Biochemist: How does a small protein cover exposed leucines and aromatic rings while also suiting the lysine and arginines around them? That is the problem at this site on an SCP2 domain-containing protein from a Verrucomicrobiota bacterium.

The target: MKNERAYVLLAFTALALASPCQAQHRGTSRQHNSTPQQALDKRQDAFQGDKAKGVHASYQWELSGPNGGDWWLIVNDGTYTMGRGKIHNPSVIFVASDEDWVAMSNKTLNVPLAYLTGRLKIQGSHRLVKDLDKIFP

The starting minibinder, 68 residues long: EEIFDVELFVEDNIFRFDLTEKELYKIQFNIRSIKKDPDGGYTVTLVQPDPNNPGKTKTVTLKLKKKQ

Structure prediction before any mutation:
């Protein structure tokens, strides 16, 4: 079955890559992500509330570089909130450069390859990473 | 260029994806062992830094099979 493959790929960049390729469907605004903020802001369009039921997890992005920074996402039983900064004791921490995160979002960097080569570091539970991909395909 | 079906085993999870032959060469220096499987595929172990234990490494396992 290929669902887990698409799932893994989507878990690392899915919201920016799968959902917000909106240049074709949403008018003339740039949908190609140029910054991590754009990639993370667009993830909300793909939210699957039914897939978030029963999930209690917090996700932290720590992105380096000129357009980097810290963002968090909290999923709580069918809903989510998102913000800037660092949260205490996140369930999962994603660490990457701003450029690599954008490249993963735009599908110019293979996400599992980035993980295997250390360009994307994942601290915490890989099961919760799979959950994230289901929630934001 | 050849494409491989890949299964990545991390903790109790299996992640499935494709890698090209060129992409596989990018991980070659982290490979600890390669074993040919009876089905014609390969089982590969890698060594990576362990983000959950700074200063330590962990191994992960890949199963590769050439895609027709």
């Amino acid at each position: 079955m290929k669902n887990e493959r698409a799932y893994v790929l989507l878990a690392f960049t899915a919201l920016a890559l799968a959902s917000p390729c909106q240049a074709q469907h949403r008018g003339t605004s740039r949908q190609h992500n140029s910054t991590p903020q754009q990639a993370l802001d667009k993830r909300q369009d793909a939210f699957q509330g039914d897939k978030a039921k029963g999930v209690h997890a917090s996700y932290q992005w720590e992105l380096s570089g000129p357009n980097g920074g810290d963002w968090w996402l909290i999923v709580n039983d069918g809903t989510y909130t998102m913000g800037r900064g660092k949260i205490h004791n996140p369930s999962v921490i994603f660490v990457a450069s701003d450029e690599d995160w954008v490249a993963m979002s735009n599908k110019t960097l293979n996400v599992p390859l980035a993980y295997l080569t250390g360009r994307l570091k994942i601290q915490g539970s890989h099961r919760l990473v799979k959950d994230l991909d289901k929630i934001f395909p | 260029e050849e494409i491989f079906d890949v299964e990545l085993f991390v903790e109790d999870n299996i992640f499935r994806f494709d890698l090209t032959e060129k992409e596989l060469y990018k991980i070659q220096f982290n490979i600890r062992s390669i074993k040919k499987d009876p089905d014609g595929g390969y089982t590969v172990t890698l060594v990576q830094p362990d983000p959950n234990n700074p200063g330590k490494t962990k191994t992960v396992t890949l199963k590769l099979k050439k895609k027709q």

Structural biologist: The structures are computed, and each binding change is a model's judgment of the interface rather than a measurement. Every design mutates the running best binder, initially this one, and the contact partners I name are the target's.

Biochemist: Binder Leu8 rests on target Tyr115 and Leu116, Phe17 on Pro112, and Leu62 on Leu116. What do Leu8→Asn, Phe17→Leu and Leu62→Gln do?

Structural biologist: They are predicted to weaken binding greatly, and no reliable pose emerges. Two polar replacements probably suit this greasy patch poorly, though no single mutation can be blamed.

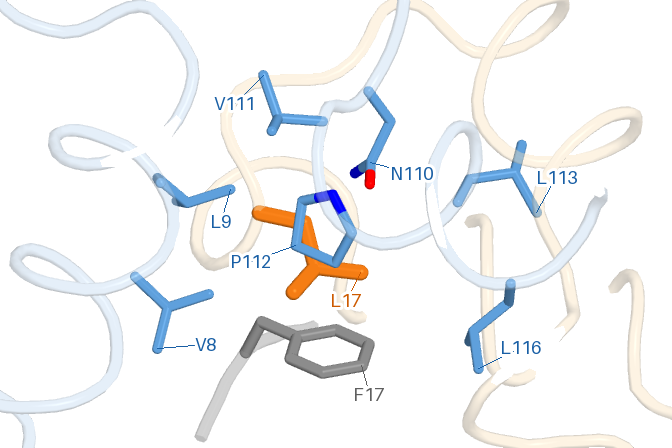
Phe17→Leu overlaid on the earlier pose near target Pro112 and Leu113, with the old side chain gray, the new one orange and target residues blue. Only one of the repeated predictions is pictured each time, with dashes for its possible hydrogen bonds; some don't hold up in repeat predictions, and the text doesn't count them.

Biochemist: And Asn13→Tyr, where the asparagine lies against target Arg127 and Lys130?

Structural biologist: Predicted binding weakens. The pose shifts, tyrosine keeps only Lys130, and binder Phe15 loses target His126. The ring may be too bulky here.

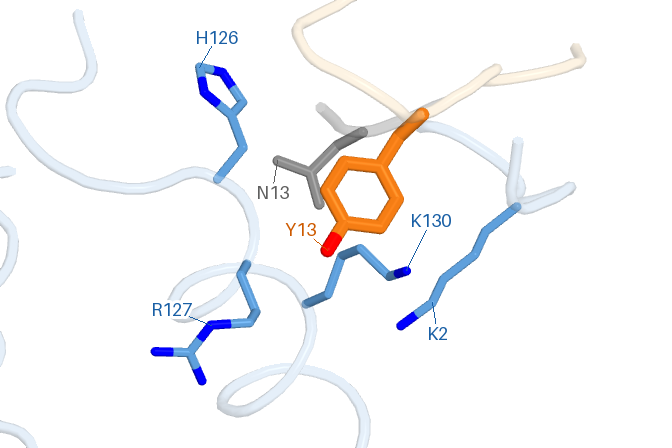
Asn13→Tyr beside target His126, Arg127 and Lys130.

Biochemist: What about Glu11→Pro with Arg16→Gln? Glu11 touches target His126 and hydrogen-bonds to its backbone; Arg16 has a salt bridge to target Glu4 and a backbone bond to Arg5.

Structural biologist: The pair is predicted to weaken binding. Neither replacement holds a steady contact. The binder shifts and its Asp12 bonds to target Ser125 and His126, apparently without making up the loss.

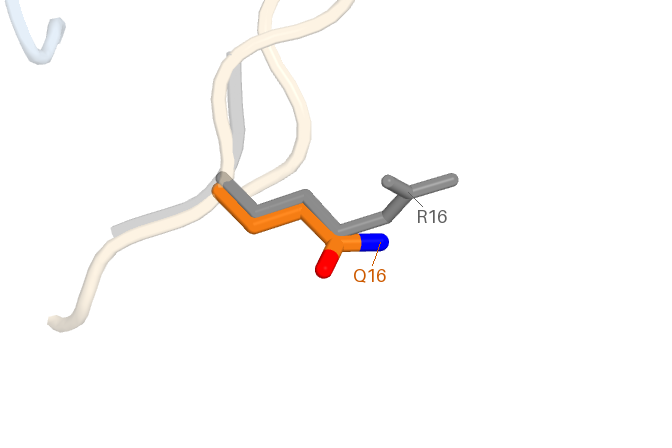
Arg16→Gln, with the old binder overlaid on the new pose.

Biochemist: Binder Ile34 has no lasting target contact. What follows from Ile34→Val?

Structural biologist: It is predicted to strengthen binding and becomes the running best. In a shifted pose, Val34 meets target Val8, and binder Leu24 reaches Phe12. The smaller side chain may let these nonpolar surfaces settle together.

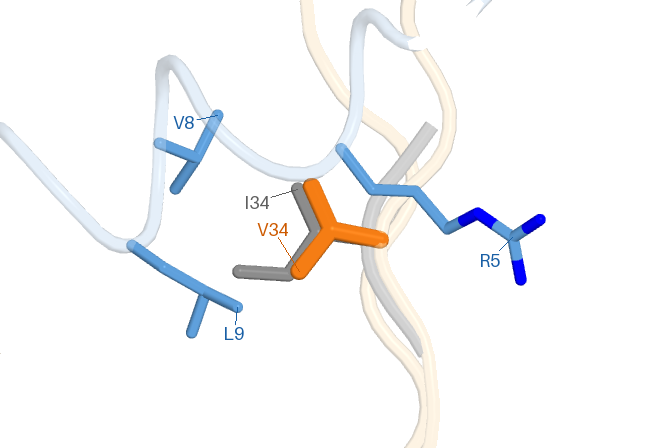
Ile34→Val near target Arg5, Val8 and Leu9, with the old binder overlaid on the new pose.

Biochemist: Take Leu8→Trp with Ser33→Glu. Leu8 now sits on target Tyr115, while Ser33 has no regular partner.

Structural biologist: Modelled binding weakens sharply, and the binder cannot be placed with confidence. Tryptophan may overfill the leucine's space, although the added charge could also matter.

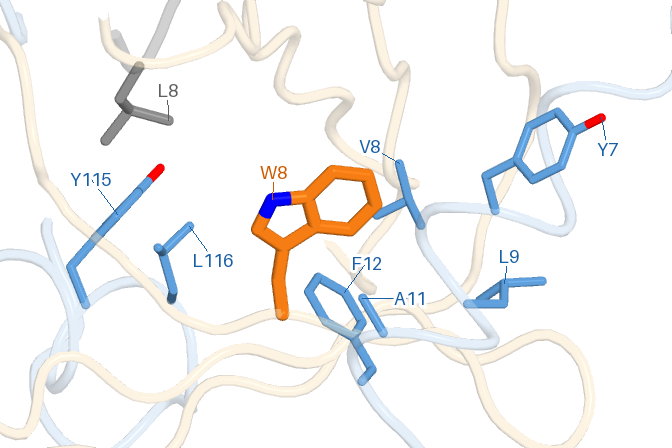
Leu8→Trp overlaid on the earlier pose near target Phe12, Tyr115 and Leu116.

Biochemist: How about Leu24→Val, Asn30→Leu and Leu62→Glu? Leu24 contacts target Phe12, Asn30 grazes Leu116, and Leu62 leans on Leu116.

Structural biologist: The prediction is much weaker binding, with no dependable pose. I suspect the cost of burying a carboxylate against target Leu116, but that mutation is not isolated.

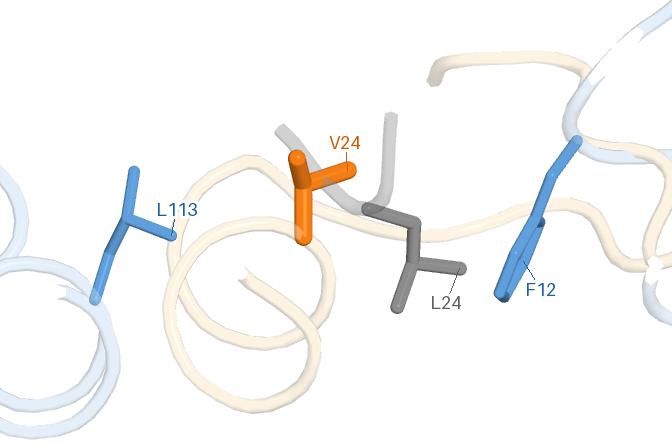
Leu24→Val overlaid on the earlier pose near target Phe12 and Leu113.

Biochemist: Binder Glu23 lies against target Leu113. What does Glu23→Trp do alone?

Structural biologist: It is predicted to weaken binding greatly. Tryptophan still touches Leu113, so the contacts don't explain the drop. A hydrophobic neighbor is no guarantee that a large ring will help.

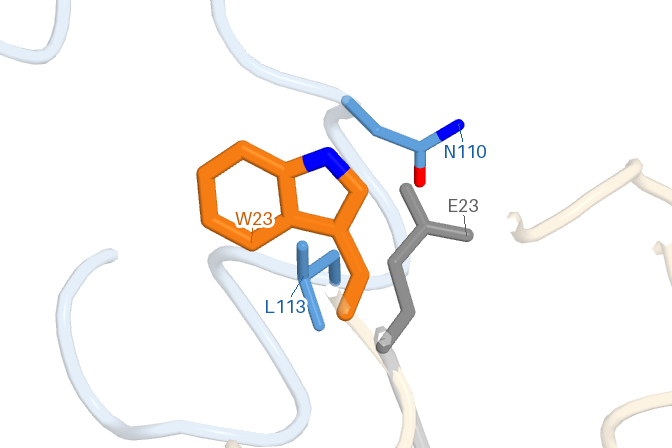
Glu23→Trp beside target Asn110 and Leu113.

Biochemist: And Leu8→Ala, Glu23→Tyr and Leu24→Ala, whose original side chains touch target Tyr115, Leu113 and Phe12, respectively?

Structural biologist: Computed binding is far weaker and the pose uncertain. Trimming both leucines probably removes useful nonpolar surface, and a ring at position 23 may add to the cost.

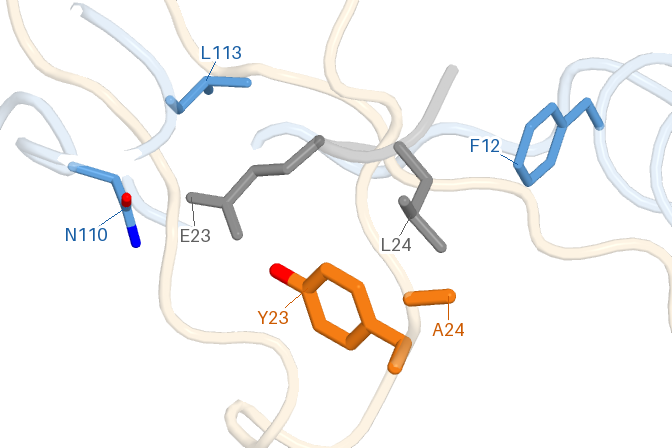
Glu23→Tyr and Leu24→Ala overlaid on the earlier pose near target Phe12 and Leu113.

Biochemist: Consider Glu11→Asp, Ile27→Gln and Val60→Gly. Glu11 contacts target His126; Ile27 brushes Leu113, Leu116 and Thr117; Val60 brushes Tyr115 and Leu116.

Structural biologist: Together they are predicted to weaken binding severely, leaving no trustworthy pose. Ile27 and Val60 may support the binder's own fold, and glycine often destabilizes a strand.

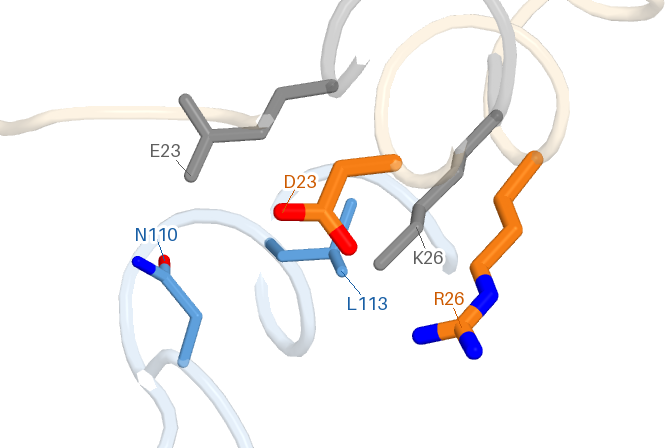
Glu23→Asp and Lys26→Arg beside target Asn110 and Leu113.

Biochemist: Just before that design in the series, and from the same running best, comes Glu23→Asp with Lys26→Arg. Both original residues touch target Leu113. How does it fare?

Structural biologist: Predicted binding is about unchanged, so neither mutation is kept. Asp23 retains Leu113, Arg26 only skims Leu113 and Thr117, and binder Tyr42 gains target Ala11. Position 23 seems to accept a short acid more readily than a ring.

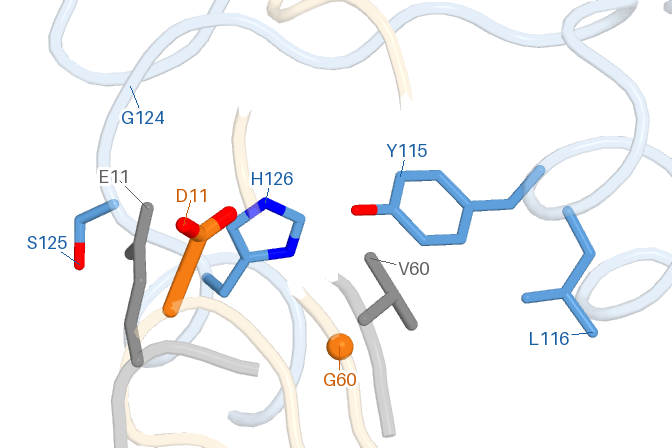
Glu11→Asp and Val60→Gly overlaid on the earlier pose near target Tyr115, Leu116 and His126.

Biochemist: What of Asn13→Glu with Pro51→Asn? Asn13 currently touches target Arg127, and Pro51 rests on Ile122 and Gln123.

Structural biologist: This design is predicted to strengthen binding and becomes the running best. Glu13 lies along target His126, Arg127 and Lys130, forming a salt bridge with the lysine. Asn51 contacts Lys121 and Ile122, hydrogen-bonding to the latter's backbone. As the pose shifts, binder Leu8 regains Leu116. Either new polar interaction could contribute.

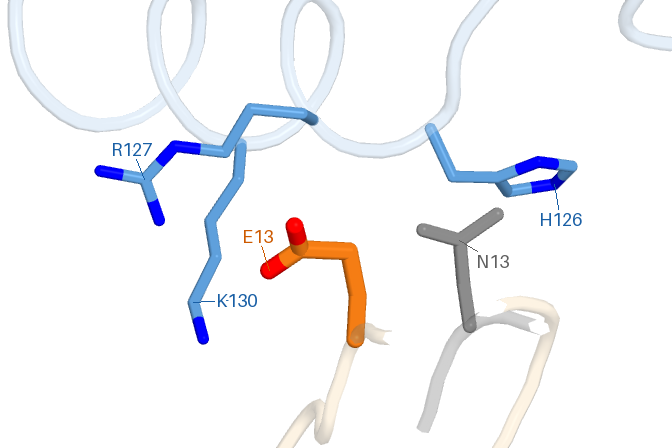
Asn13→Glu beside target His126, Arg127 and Lys130.

Biochemist: Now Glu1→Met, Arg32→Tyr and Gln48→Trp. Glu1 hydrogen-bonds to target Gln24, and Arg32 grazes Glu4. Gln48 lies on Tyr115 and Leu116, bonding to both backbones and the tyrosine side chain.

Structural biologist: Predicted binding weakens a great deal. Met1 has no stable partner, Tyr32 just reaches target Arg5, and Trp48 keeps the packing without the hydrogen bonds. Its bulk may be a problem, though the three effects are entangled.

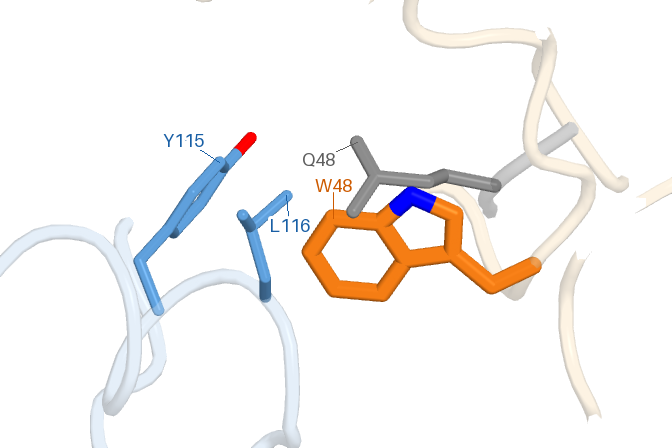
Gln48→Trp beside target Tyr115 and Leu116.

Biochemist: And Tyr25→Arg with Asn51→Arg? Tyr25 hydrogen-bonds to target Thr13, and Asn51 holds Lys121 and Ile122.

Structural biologist: Modelled binding hardly changes, and the running best stands. The pose shifts and both hydrogen bonds go, although Arg51 still touches Lys121 and Ile122. Those bonds may be dispensable.

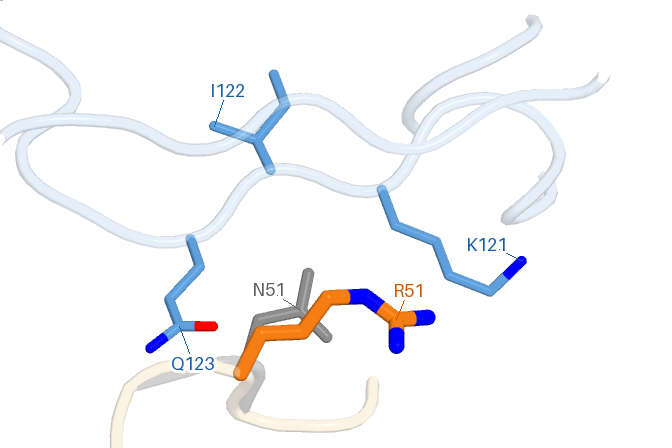
Asn51→Arg near target Lys121, Ile122 and Gln123, with the old binder overlaid on the new pose.

Biochemist: Neither binder Leu24 nor Tyr42 has a steady target contact at this stage. What about Leu24→Glu with Tyr42→Phe?

Structural biologist: They are predicted to weaken binding. Phe42 finds target Tyr7 and the interface rearranges: binder Leu8 trades Tyr115 for Pro112, Leu19 loses Leu113, and Asp18 loses its backbone bond to Asn110. Gains elsewhere apparently do not compensate.

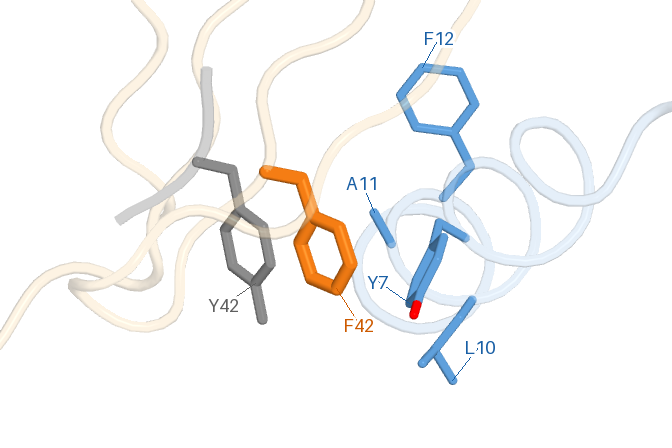
Tyr42→Phe near target Tyr7, Ala11 and Phe12.

Biochemist: Binder Glu21 only brushes target Phe12. Does Glu21→Gln matter?

Structural biologist: Predicted binding stays about level, so the design is set aside. Gln21 lightly touches Phe12 and Ala16, suggesting that this peripheral charge matters little.

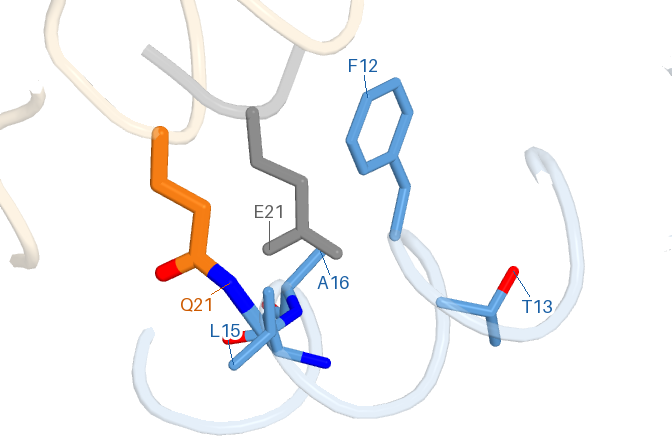
Glu21→Gln near target Phe12 and Ala16.

Biochemist: What about Glu2→Met, Phe15→Tyr and Asn30→Lys? Glu2 has no settled contact, Phe15 lies on target His126 and Lys130, and Asn30 bonds to the backbone of Leu116.

Structural biologist: These are predicted to strengthen binding, and all carry forward. Tyr15 keeps its partners and adds a hydrogen bond to His126; Lys30 keeps the backbone bond and also leans on Leu116; Met2 stays unengaged. The hydroxyl or the longer lysine chain could help. The shifted pose loses binder Glu13's salt bridge and Lys26's contact with Leu113, so neither seems essential.

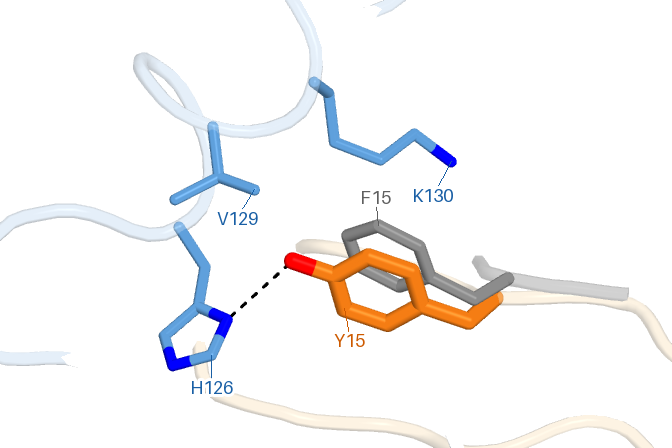
Phe15→Tyr beside target His126, Val129 and Lys130.

Biochemist: And Asp18→Glu, Glu21→Gln and Gln48→Ile? Asp18 makes backbone hydrogen bonds to target Arg26 and Asn110, and Glu21 now touches Leu15. Gln48 contacts Tyr115 and Leu116, bonding to the tyrosine's backbone.

Structural biologist: Computed binding strengthens, giving a new running best. Glu18 keeps Asn110, Gln21 grazes Ala16, and Ile48 rests on Tyr115 without a hydrogen bond. Binder Phe29 gains a backbone bond to target Arg5, Ile31 meets Val8 and Asn51 meets Lys121, while Lys30 loses its bond to Leu116. Compact isoleucine may fit where tryptophan does not, but the credit cannot be assigned.

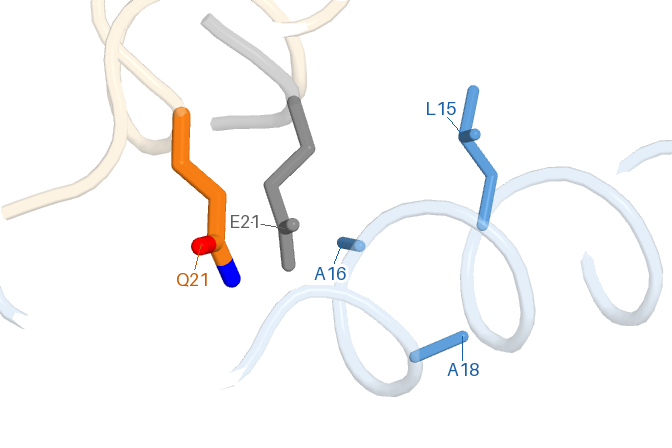
Glu21→Gln near target Leu15, Ala16 and Ala18.

Biochemist: What do Glu13→Asn, Tyr15→His and Leu64→Glu do? Glu13 touches target His126, Arg127 and Lys130; Tyr15 touches His126 and Lys130, bonding to the histidine; Leu64 skims Phe12.

Structural biologist: They are predicted to weaken binding greatly, with no convincing pose. A looser fit around target His126, or a new charge near Phe12, could be responsible.

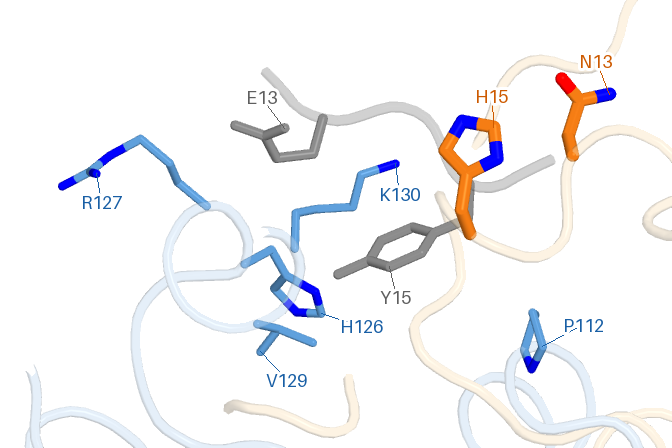
Glu13→Asn and Tyr15→His overlaid on the earlier pose near target His126, Arg127 and Lys130.

Biochemist: Which design comes out best overall?

Structural biologist: The one carrying Glu2→Met, Asn13→Glu, Phe15→Tyr, Asp18→Glu, Glu21→Gln, Asn30→Lys, Ile34→Val, Gln48→Ile and Pro51→Asn. It is predicted to bind far more strongly than the start, with a confidently modelled interface.

Its sequence: EMIFDVELFVEDEIYRFELTQKELYKIQFKIRSVKKDPDGGYTVTLVIPDNNNPGKTKTVTLKLKKKQ

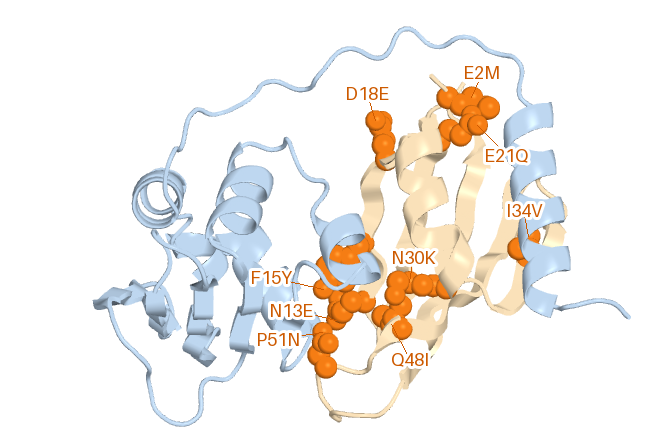
The final complex, with the target pale blue, the binder pale orange and side chains that differ from the start as orange spheres.

Biochemist: So what does this target want from a binder?

Structural biologist: The predictions favor medium-sized aliphatic side chains over target Tyr115 and Leu116, supplied by binder Leu8, Ile27, Leu46, Ile48 and Leu62. Binder Leu24, Ile31 and Val34 cover a second nonpolar patch at target Val8 and Phe12. Around target His126 and Lys130, the favored residues are an acid at binder position 13 and a hydrogen-bonding ring at 15, while binder Glu11 and Asn51 bond to nearby target backbone.

They disfavor large rings at binder positions 13 and 23. On less direct evidence from combined mutations, they also disfavor tryptophan at 8 or 48, shrinking Leu8 or Leu24, and polar or charged replacements for the leucines at 8, 24 and 62.